# Tuning a minibinder against ribosomal protein uS5

The target is bacterial uS5, a protein of the small ribosomal subunit.

Target sequence: MPLAEEKMFDERVVYVNRVARVVKGGRRFRFQALVVLGDHKGKVGVGVSKGADVAAAVTKATSVAKKHLVKLPLYKGTLTHDVEGKVGGARILILPASPGTGLIAGGVVRTVLEVSGIENALSKSLGSSNRINTAYATLAALSSMKASHEWTTSTRSSSANKKPKEKEAD

Starting 70-residue minibinder: EFEMDIDFENPTEEGFKQFEREYKQLQKMIKEYKKKGNTEIAQQLKRFLKQLEEDQKEFKERAEEQKKKQ

Folding the sequences together gives this model.
Amino acid sequence: MPLAEEKMFDERVVYVNRVARVVKGGRRFRFQALVVLGDHKGKVGVGVSKGADVAAAVTKATSVAKKHLVKLPLYKGTLTHDVEGKVGGARILILPASPGTGLIAGGVVRTVLEVSGIENALSKSLGSSNRINTAYATLAALSSMKASHEWTTSTRSSSANKKPKEKEAD
Amino acid sequence: EFEMDIDFENPTEEGFKQFEREYKQLQKMIKEYKKKGNTEIAQQLKRFLKQLEEDQKEFKERAEEQKKKQ
């Protein structure tokens, strides 16, 4: 399979749903699509949209995801620190992991991590398994991640020029 | 715009056309996602195809009921 599209965004449909509801002697059908996309280099987006058919829902969800890109401060193929996100009933905890660990994540969380360019991470779902909320909770968790230099300079008091007690650095 | 509206009380040609369009689109998408190796989405789309077939069957039965009332 040629990978020309992946050099811009790896676009993955991770969930589709078809809902019928009864209205005044008829039924209305709608399709919902959850799209995750990223460049494998720290950019990732999640989008949800609805449509009269699956293709329309996917196209709209992809457009939404592209409008809500998040840039992640990845370093060495993993997260800079533990992060947690919560959307609705979904709670997602994501931890950095050493090279060789791979992605220990299920379903939608795994897909978000993959397209974002994270190579090693551990994740735990701590609540609802709703796929849409899980995707947004994962994105929220990743969005809260701070760069290594921001973590060091903003949360620690030590200056790197004088007293490098970095033996515990991640 | 976000919904496919189908009148089961007064079935029309447009209703049948809408089911046909969705059926064809689902088949095409199943092939595309299988080709991409995304078996999870292909399986979800196959479930939708089955659901659509069930809805088409019910729509057809409602159309036949209307003929009997006339």

The site spans the target's strand residues Val13 to Arg18 and Arg27 to Phe31, neighboring loops, and helical residues including Val54 and Arg131.

All structures and binding changes here come from a model's predictions for each mutant, and none is measured. Every swap is made in the binder, on the best design so far, called the template. The first template has no reliably modelled position on the target.

## Mutant 1

Glutamine 25 goes to tyrosine in the first helix, with phenylalanine 48 to histidine and glutamate 58 to aspartate in the second. None has known contacts. Here is the call for the trio: predicted binding is down. The mutant also lacks a dependable placement, so contacts offer no explanation.

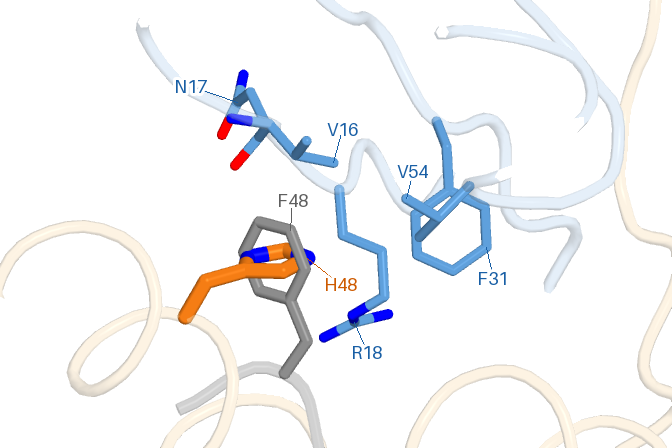
Phenylalanine 48 to histidine, with the old side chain gray, the new one orange, and target Val16, Asn17, Arg18, Phe31 and Val54 blue. The close-ups each come from a single predicted structure, whose polar contacts are dashed; the text counts only contacts that most of the models share.

## Mutant 2

Glutamate 3, in the opening loop and without an established partner, goes to proline. Relative to the template, this mutant is predicted to bind about the same. Proline restricts the backbone, but the docking stays uncertain.

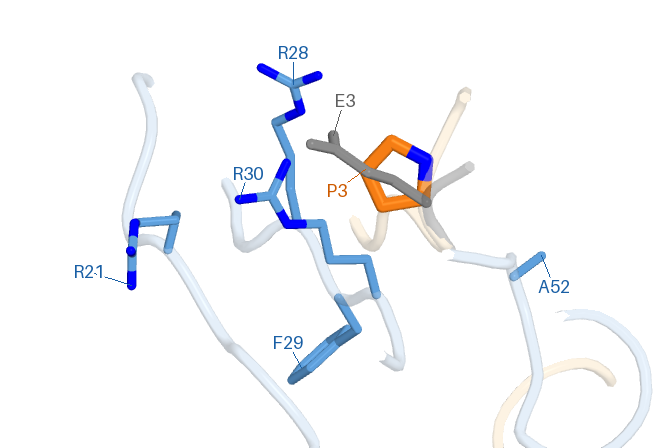
Glutamate 3 to proline, with target Arg21, Arg28, Phe29 and Arg30.

## Mutant 3

Phenylalanine 2 goes to valine in that loop, and glutamate 58 to lysine. Neither has assignable contacts. Under these swaps, the interface is expected to become weaker. With the complex still unresolved, the smaller side chain and the reversed charge cannot be judged separately.

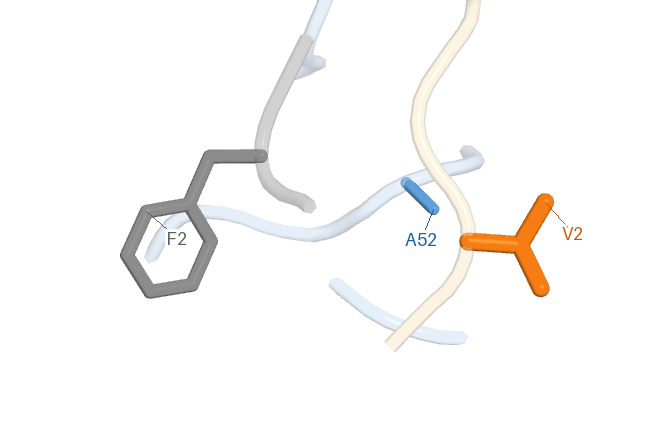
Phenylalanine 2 to valine near target Ala52, with the old binder laid onto the new pose.

## Mutant 4

Leucine 45, in the second helix and with no known partner, goes to glutamate. In our computational screen, this swap is predicted to weaken binding. No clear interface emerges, though a charge may be unwelcome where a hydrophobic side chain could be buried.

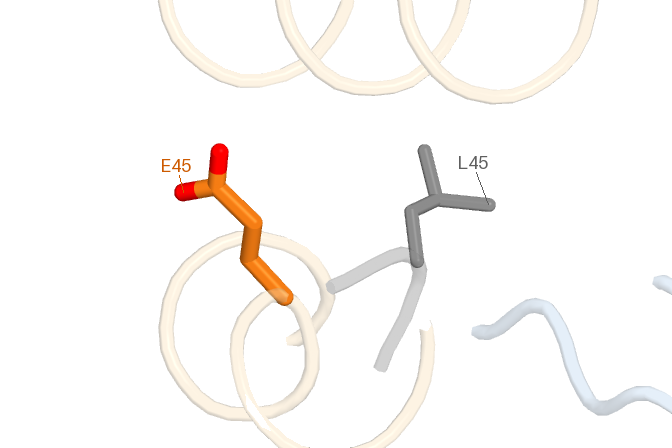
Leucine 45 to glutamate, with the old binder laid onto the new pose and no target residue close enough to draw.

## Mutant 5

Lysine 36, in the first helix and without defined contacts, goes to leucine. The call for this swap: predicted binding is flat. Leu36 makes no lasting contact with the target, which may be why its chemistry matters little.

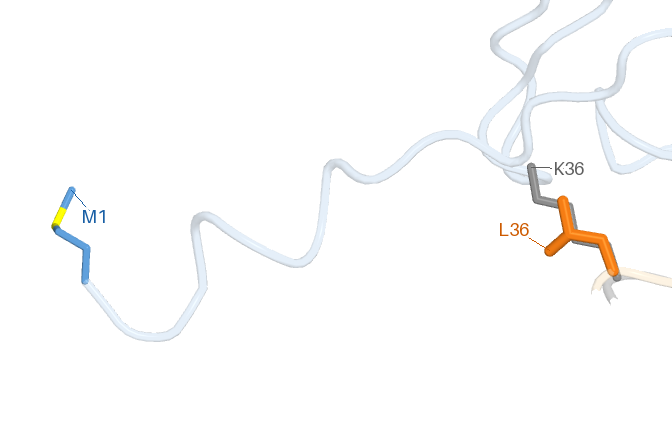
Lysine 36 to leucine, with target Met1.

## Mutant 6

Leucine 26 goes to aspartate and phenylalanine 48 to lysine, one in each helix, both with unknown partners. Relative to the template, the mutant is predicted to bind worse. Its placement remains doubtful. Trading two hydrophobic side chains for charges could cost packing within the binder or against the target.

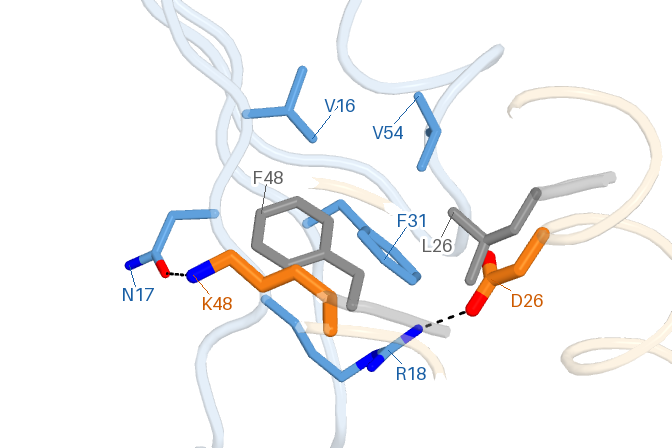
Phenylalanine 48 to lysine and leucine 26 to aspartate, with target Val16, Arg18, Phe31 and Val54.

## Mutant 7

Glutamine 25 goes to lysine and glutamine 51 to glutamate, again one per helix and neither with established contacts. Under this pair, the modelled interface becomes stronger.

A defined pose appears, with salt bridges from Lys25 to the target's Asp53 and from Glu51 to its Arg18. Complementary charges plausibly fix the binder's orientation, though neither swap is tested alone. This mutant becomes the template.

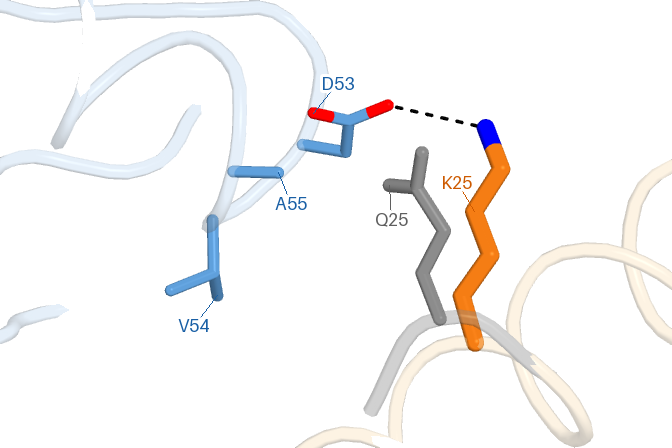
Glutamine 25 to lysine, with target Asp53, Val54 and Ala55.

## Mutant 8

Phenylalanine 8 goes to histidine and isoleucine 41 to leucine. Loop residue Phe8 rests on the target's Gly26 and Arg27 and shares a backbone hydrogen bond with its Gly25. Ile41, in the second helix, lies along target Val13 to Val16.

In our screen, the pair is predicted to weaken binding sharply. The defined pose is lost. Either the more polar ring or the shifted branch point could spoil a close fit.

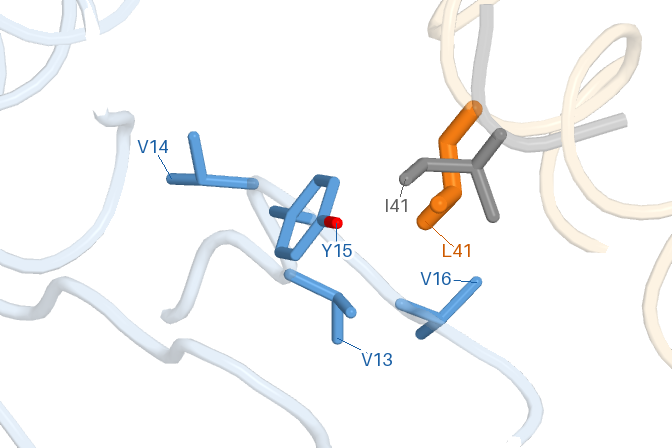
Isoleucine 41 to leucine, with target Val13, Val14, Tyr15 and Val16.

## Mutant 9

Isoleucine 6 goes to valine and phenylalanine 48 to histidine. Ile6, on the binder's strand, hydrogen-bonds backbone to backbone with target Arg27 and touches target Phe29. Phe48 covers the target's Val16, Asn17, Arg18, Phe31 and Val54.

Here is the call: predicted binding is far down. The binder no longer docks convincingly. Reducing hydrophobic surface in two places may be more than this template tolerates.

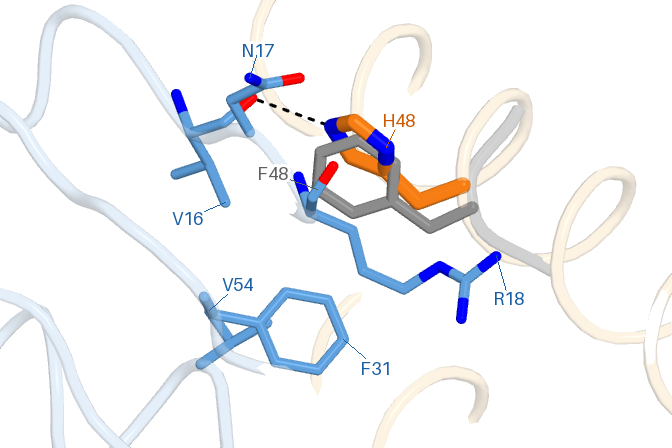
Phenylalanine 48 to histidine, with target Val16, Asn17, Arg18, Phe31 and Val54.

## Mutant 10

Glutamate 3 goes to proline, isoleucine 6 to valine, and leucine 52 to alanine. Glu3 forms a salt bridge with target Arg21 and lies against target Arg28 to Arg30. Ile6 pairs with the target's strand, while Leu52, in the second helix, only grazes its Arg18. Relative to the template, the mutant is predicted to bind better.

Pro3 gives up the salt bridge but rests on Arg28 and Arg30, while Val6 and Ala52 keep their predecessors' contacts. The binder's Phe8 trades its bond to target Gly25 for packing on Phe29. Its Glu22 leaves the like-charged target Asp53 and engages Arg18 and Phe31. This resettling may explain the gain, which no single swap can claim. All three carry forward.

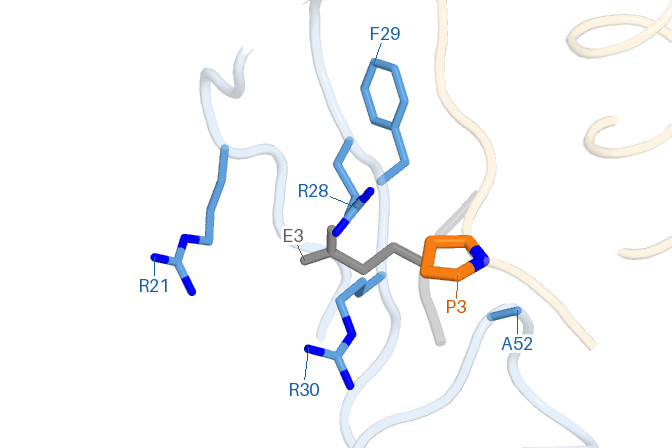
Glutamate 3 to proline, with target Arg21, Arg28, Phe29 and Arg30.

## Mutant 11

Glutamate 22, in the first helix, goes to glutamine. It currently forms a salt bridge with target Arg18 and leans on target Phe31. Under this swap, the interface is expected to become much stronger.

Gln22 hydrogen-bonds to Arg18 and keeps the Phe31 contact. A neutral amide is probably cheaper to bury beside an aromatic ring, and the binder's Glu51 already offers Arg18 a countercharge. The swap joins the template.

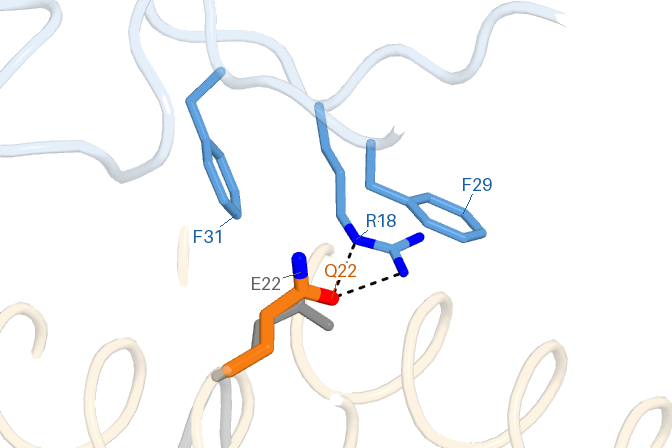
Glutamate 22 to glutamine, with target Arg18, Phe29 and Phe31.

## Mutant 12

Glutamate 1 goes to arginine, glutamate 51 to alanine, and glutamate 58 to asparagine. Terminal Glu1 touches target Ala52, while Glu51 and Glu58 form salt bridges with target Arg18 and Arg27, respectively.

In our screen, these swaps are predicted to weaken binding greatly. No trustworthy pose remains. Removing three acids and adding a base likely suits this arginine-rich surface poorly.

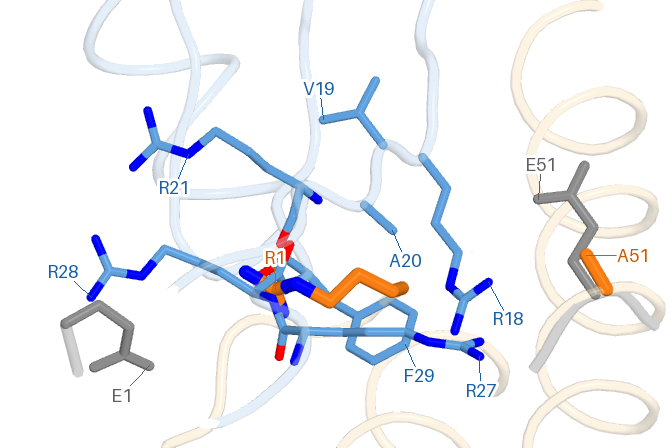
Glutamate 1 to arginine and glutamate 51 to alanine, laid onto the earlier pose, with target Arg18 to Arg21 and Arg27 to Phe29.

## Mutant 13

In the second helix, glutamate 40 goes to serine, leucine 45 to valine, and glutamate 51 to methionine. Glu40 brushes target Arg131, Leu45 sits against target Val54, and Glu51 pairs with target Arg18.

The call for these three: predicted binding is steeply down. The docking again becomes uncertain. Losing Glu51 is shared with mutant 12, making it a suspect, but valine's shorter reach and weaker helix preference could also contribute.

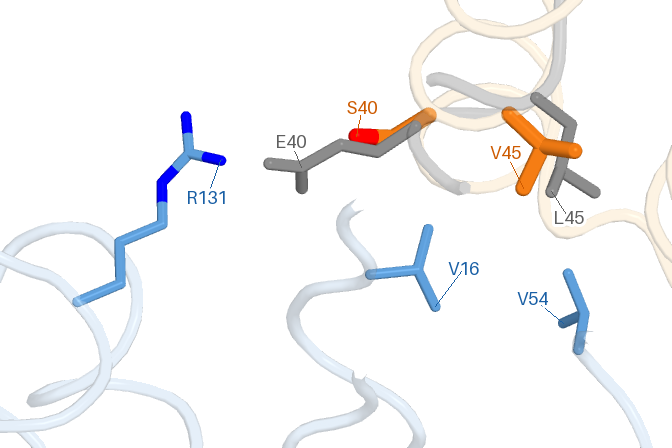
Leucine 45 to valine and glutamate 40 to serine, laid onto the earlier pose, with target Val16, Val54 and Arg131.

## Mutant 14

Leucine 26 goes to phenylalanine and phenylalanine 48 to methionine. Both touch target Phe31, and Phe48 also covers target Val16 to Arg18. Relative to the template, the mutant is predicted to bind far worse.

The binder shifts to another pose, with Phe26 on target Val87 and Gly88 and Met48 on target Tyr136. Both replacements are hydrophobic, which suggests that shape matters around Phe31.

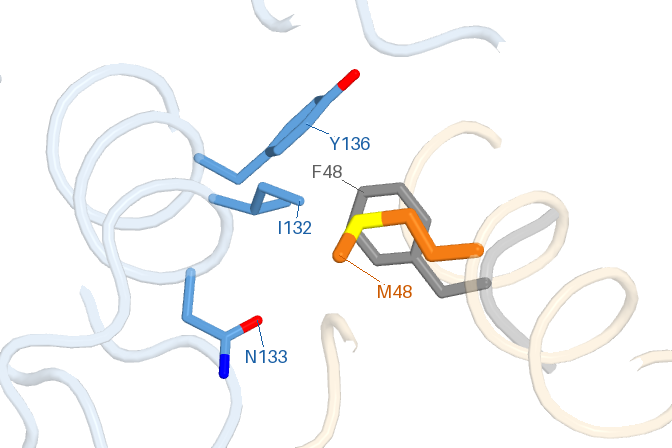
Phenylalanine 48 to methionine, with target Ile132, Asn133 and Tyr136 and the old binder laid onto the new pose.

## Mutant 15

Aspartate 5 goes to glutamate and phenylalanine 48 to histidine. Asp5, on the binder's strand, lies against target Arg28 in a salt bridge. Phe48 contacts target Val16 to Arg18 and Phe31. Under these swaps, the modelled interface becomes stronger.

Glu5 keeps both interactions with Arg28. His48 leaves Phe31 but hydrogen-bonds to the Val16 backbone and still touches Asn17 and Arg18. The binder's Leu45 gains packing on target Val16 as Gln44 loses it, and its Val6 and Phe19 release target Phe29.

A polar ring may satisfy an exposed strand edge. Yet His48 also appears in mutants 1 and 9, which fare worse, so any benefit seems to depend on context, and Glu5 may contribute. Both swaps are kept.

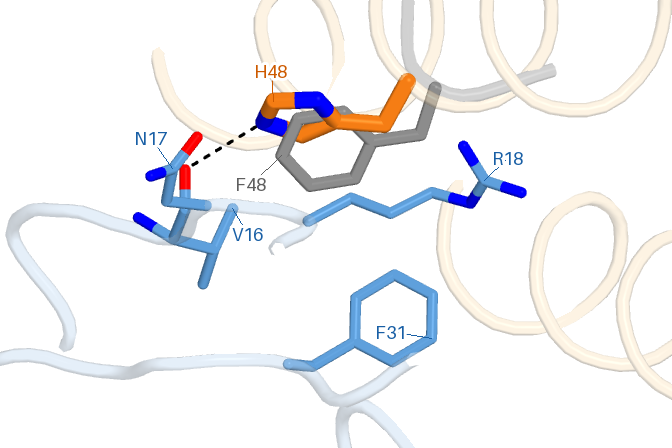
Phenylalanine 48 to histidine, with target Val16, Asn17, Arg18 and Phe31.

## Mutant 16

Lysine 24 goes to arginine, lysine 36 to glutamate, and isoleucine 41 to valine. Neither first-helix lysine steadily touches the target, while Ile41 spans target Val13 to Val16.

In our screen, the set is predicted to leave binding about unchanged. Val41 retains only Val13 and Val14, and the binder's Leu45 loses target Val54. Arg24 and Glu36 find no regular partners. Some trimming here appears tolerable, but the template stays.

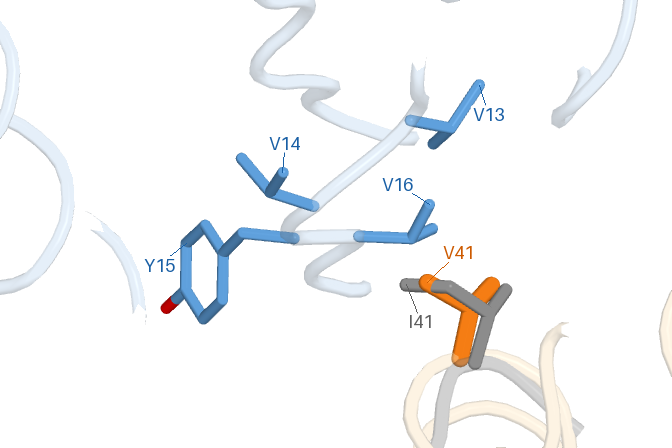
Isoleucine 41 to valine, with target Val13, Val14, Tyr15 and Val16.

## What this target wants

The best design is mutant 15, which has a confidently modelled interface and is predicted to bind far better than the start. It carries the swaps of mutants 7, 10, 11 and 15.

Final sequence: EFPMEVDFENPTEEGFKQFERQYKKLQKMIKEYKKKGNTEIAQQLKRHLKEAEEDQKEFKERAEEQKKKQ

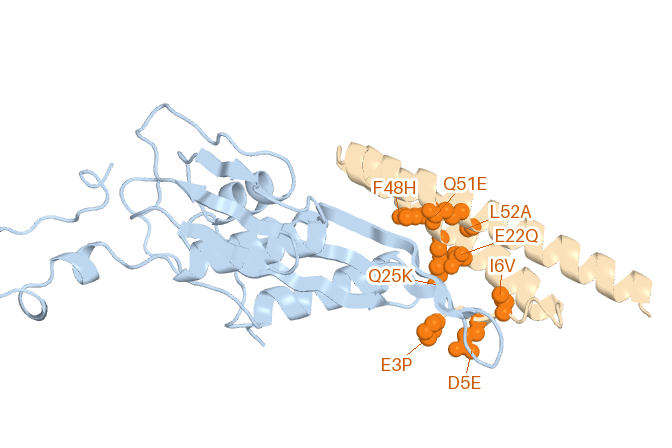
The final complex, with the target pale blue, the binder pale orange, and side chains that differ from the start as orange spheres.

The predictions favor a short binder strand, with Met4 and Val6 pairing through their backbones with target Phe29 and Arg27, flanked by packing from Pro3 and Phe8. They also favor hydrophobic helix faces: Leu26 on target Phe31, Met29 and Leu45 on target Val54, and Ile41 along target Val13 to Val16.

Neutral polar groups suit the strand edge and its surroundings. The binder's Asn38 bonds to the target's Val13 backbone, and Gln44 and His48 to its Val16 backbone. Glutamine at 22, facing target Arg18 and Phe31, gives the clearest single-swap gain.

Charges should complement the target: Lys25 for its Asp53, and Glu5, Glu40, Asp55 and Glu58 for its Arg28, Arg131, Arg18 and Arg27, respectively. Glu51 seems worth keeping, although Asp55 holds the Arg18 bridge in the final model. Binder positions 24 and 36 look permissive.

The predictions discourage stripping acids from the second helix, placing charges at 26, 45 or 48, and reshaping the residues around target Phe31 together, though most of these warnings rest on combined swaps.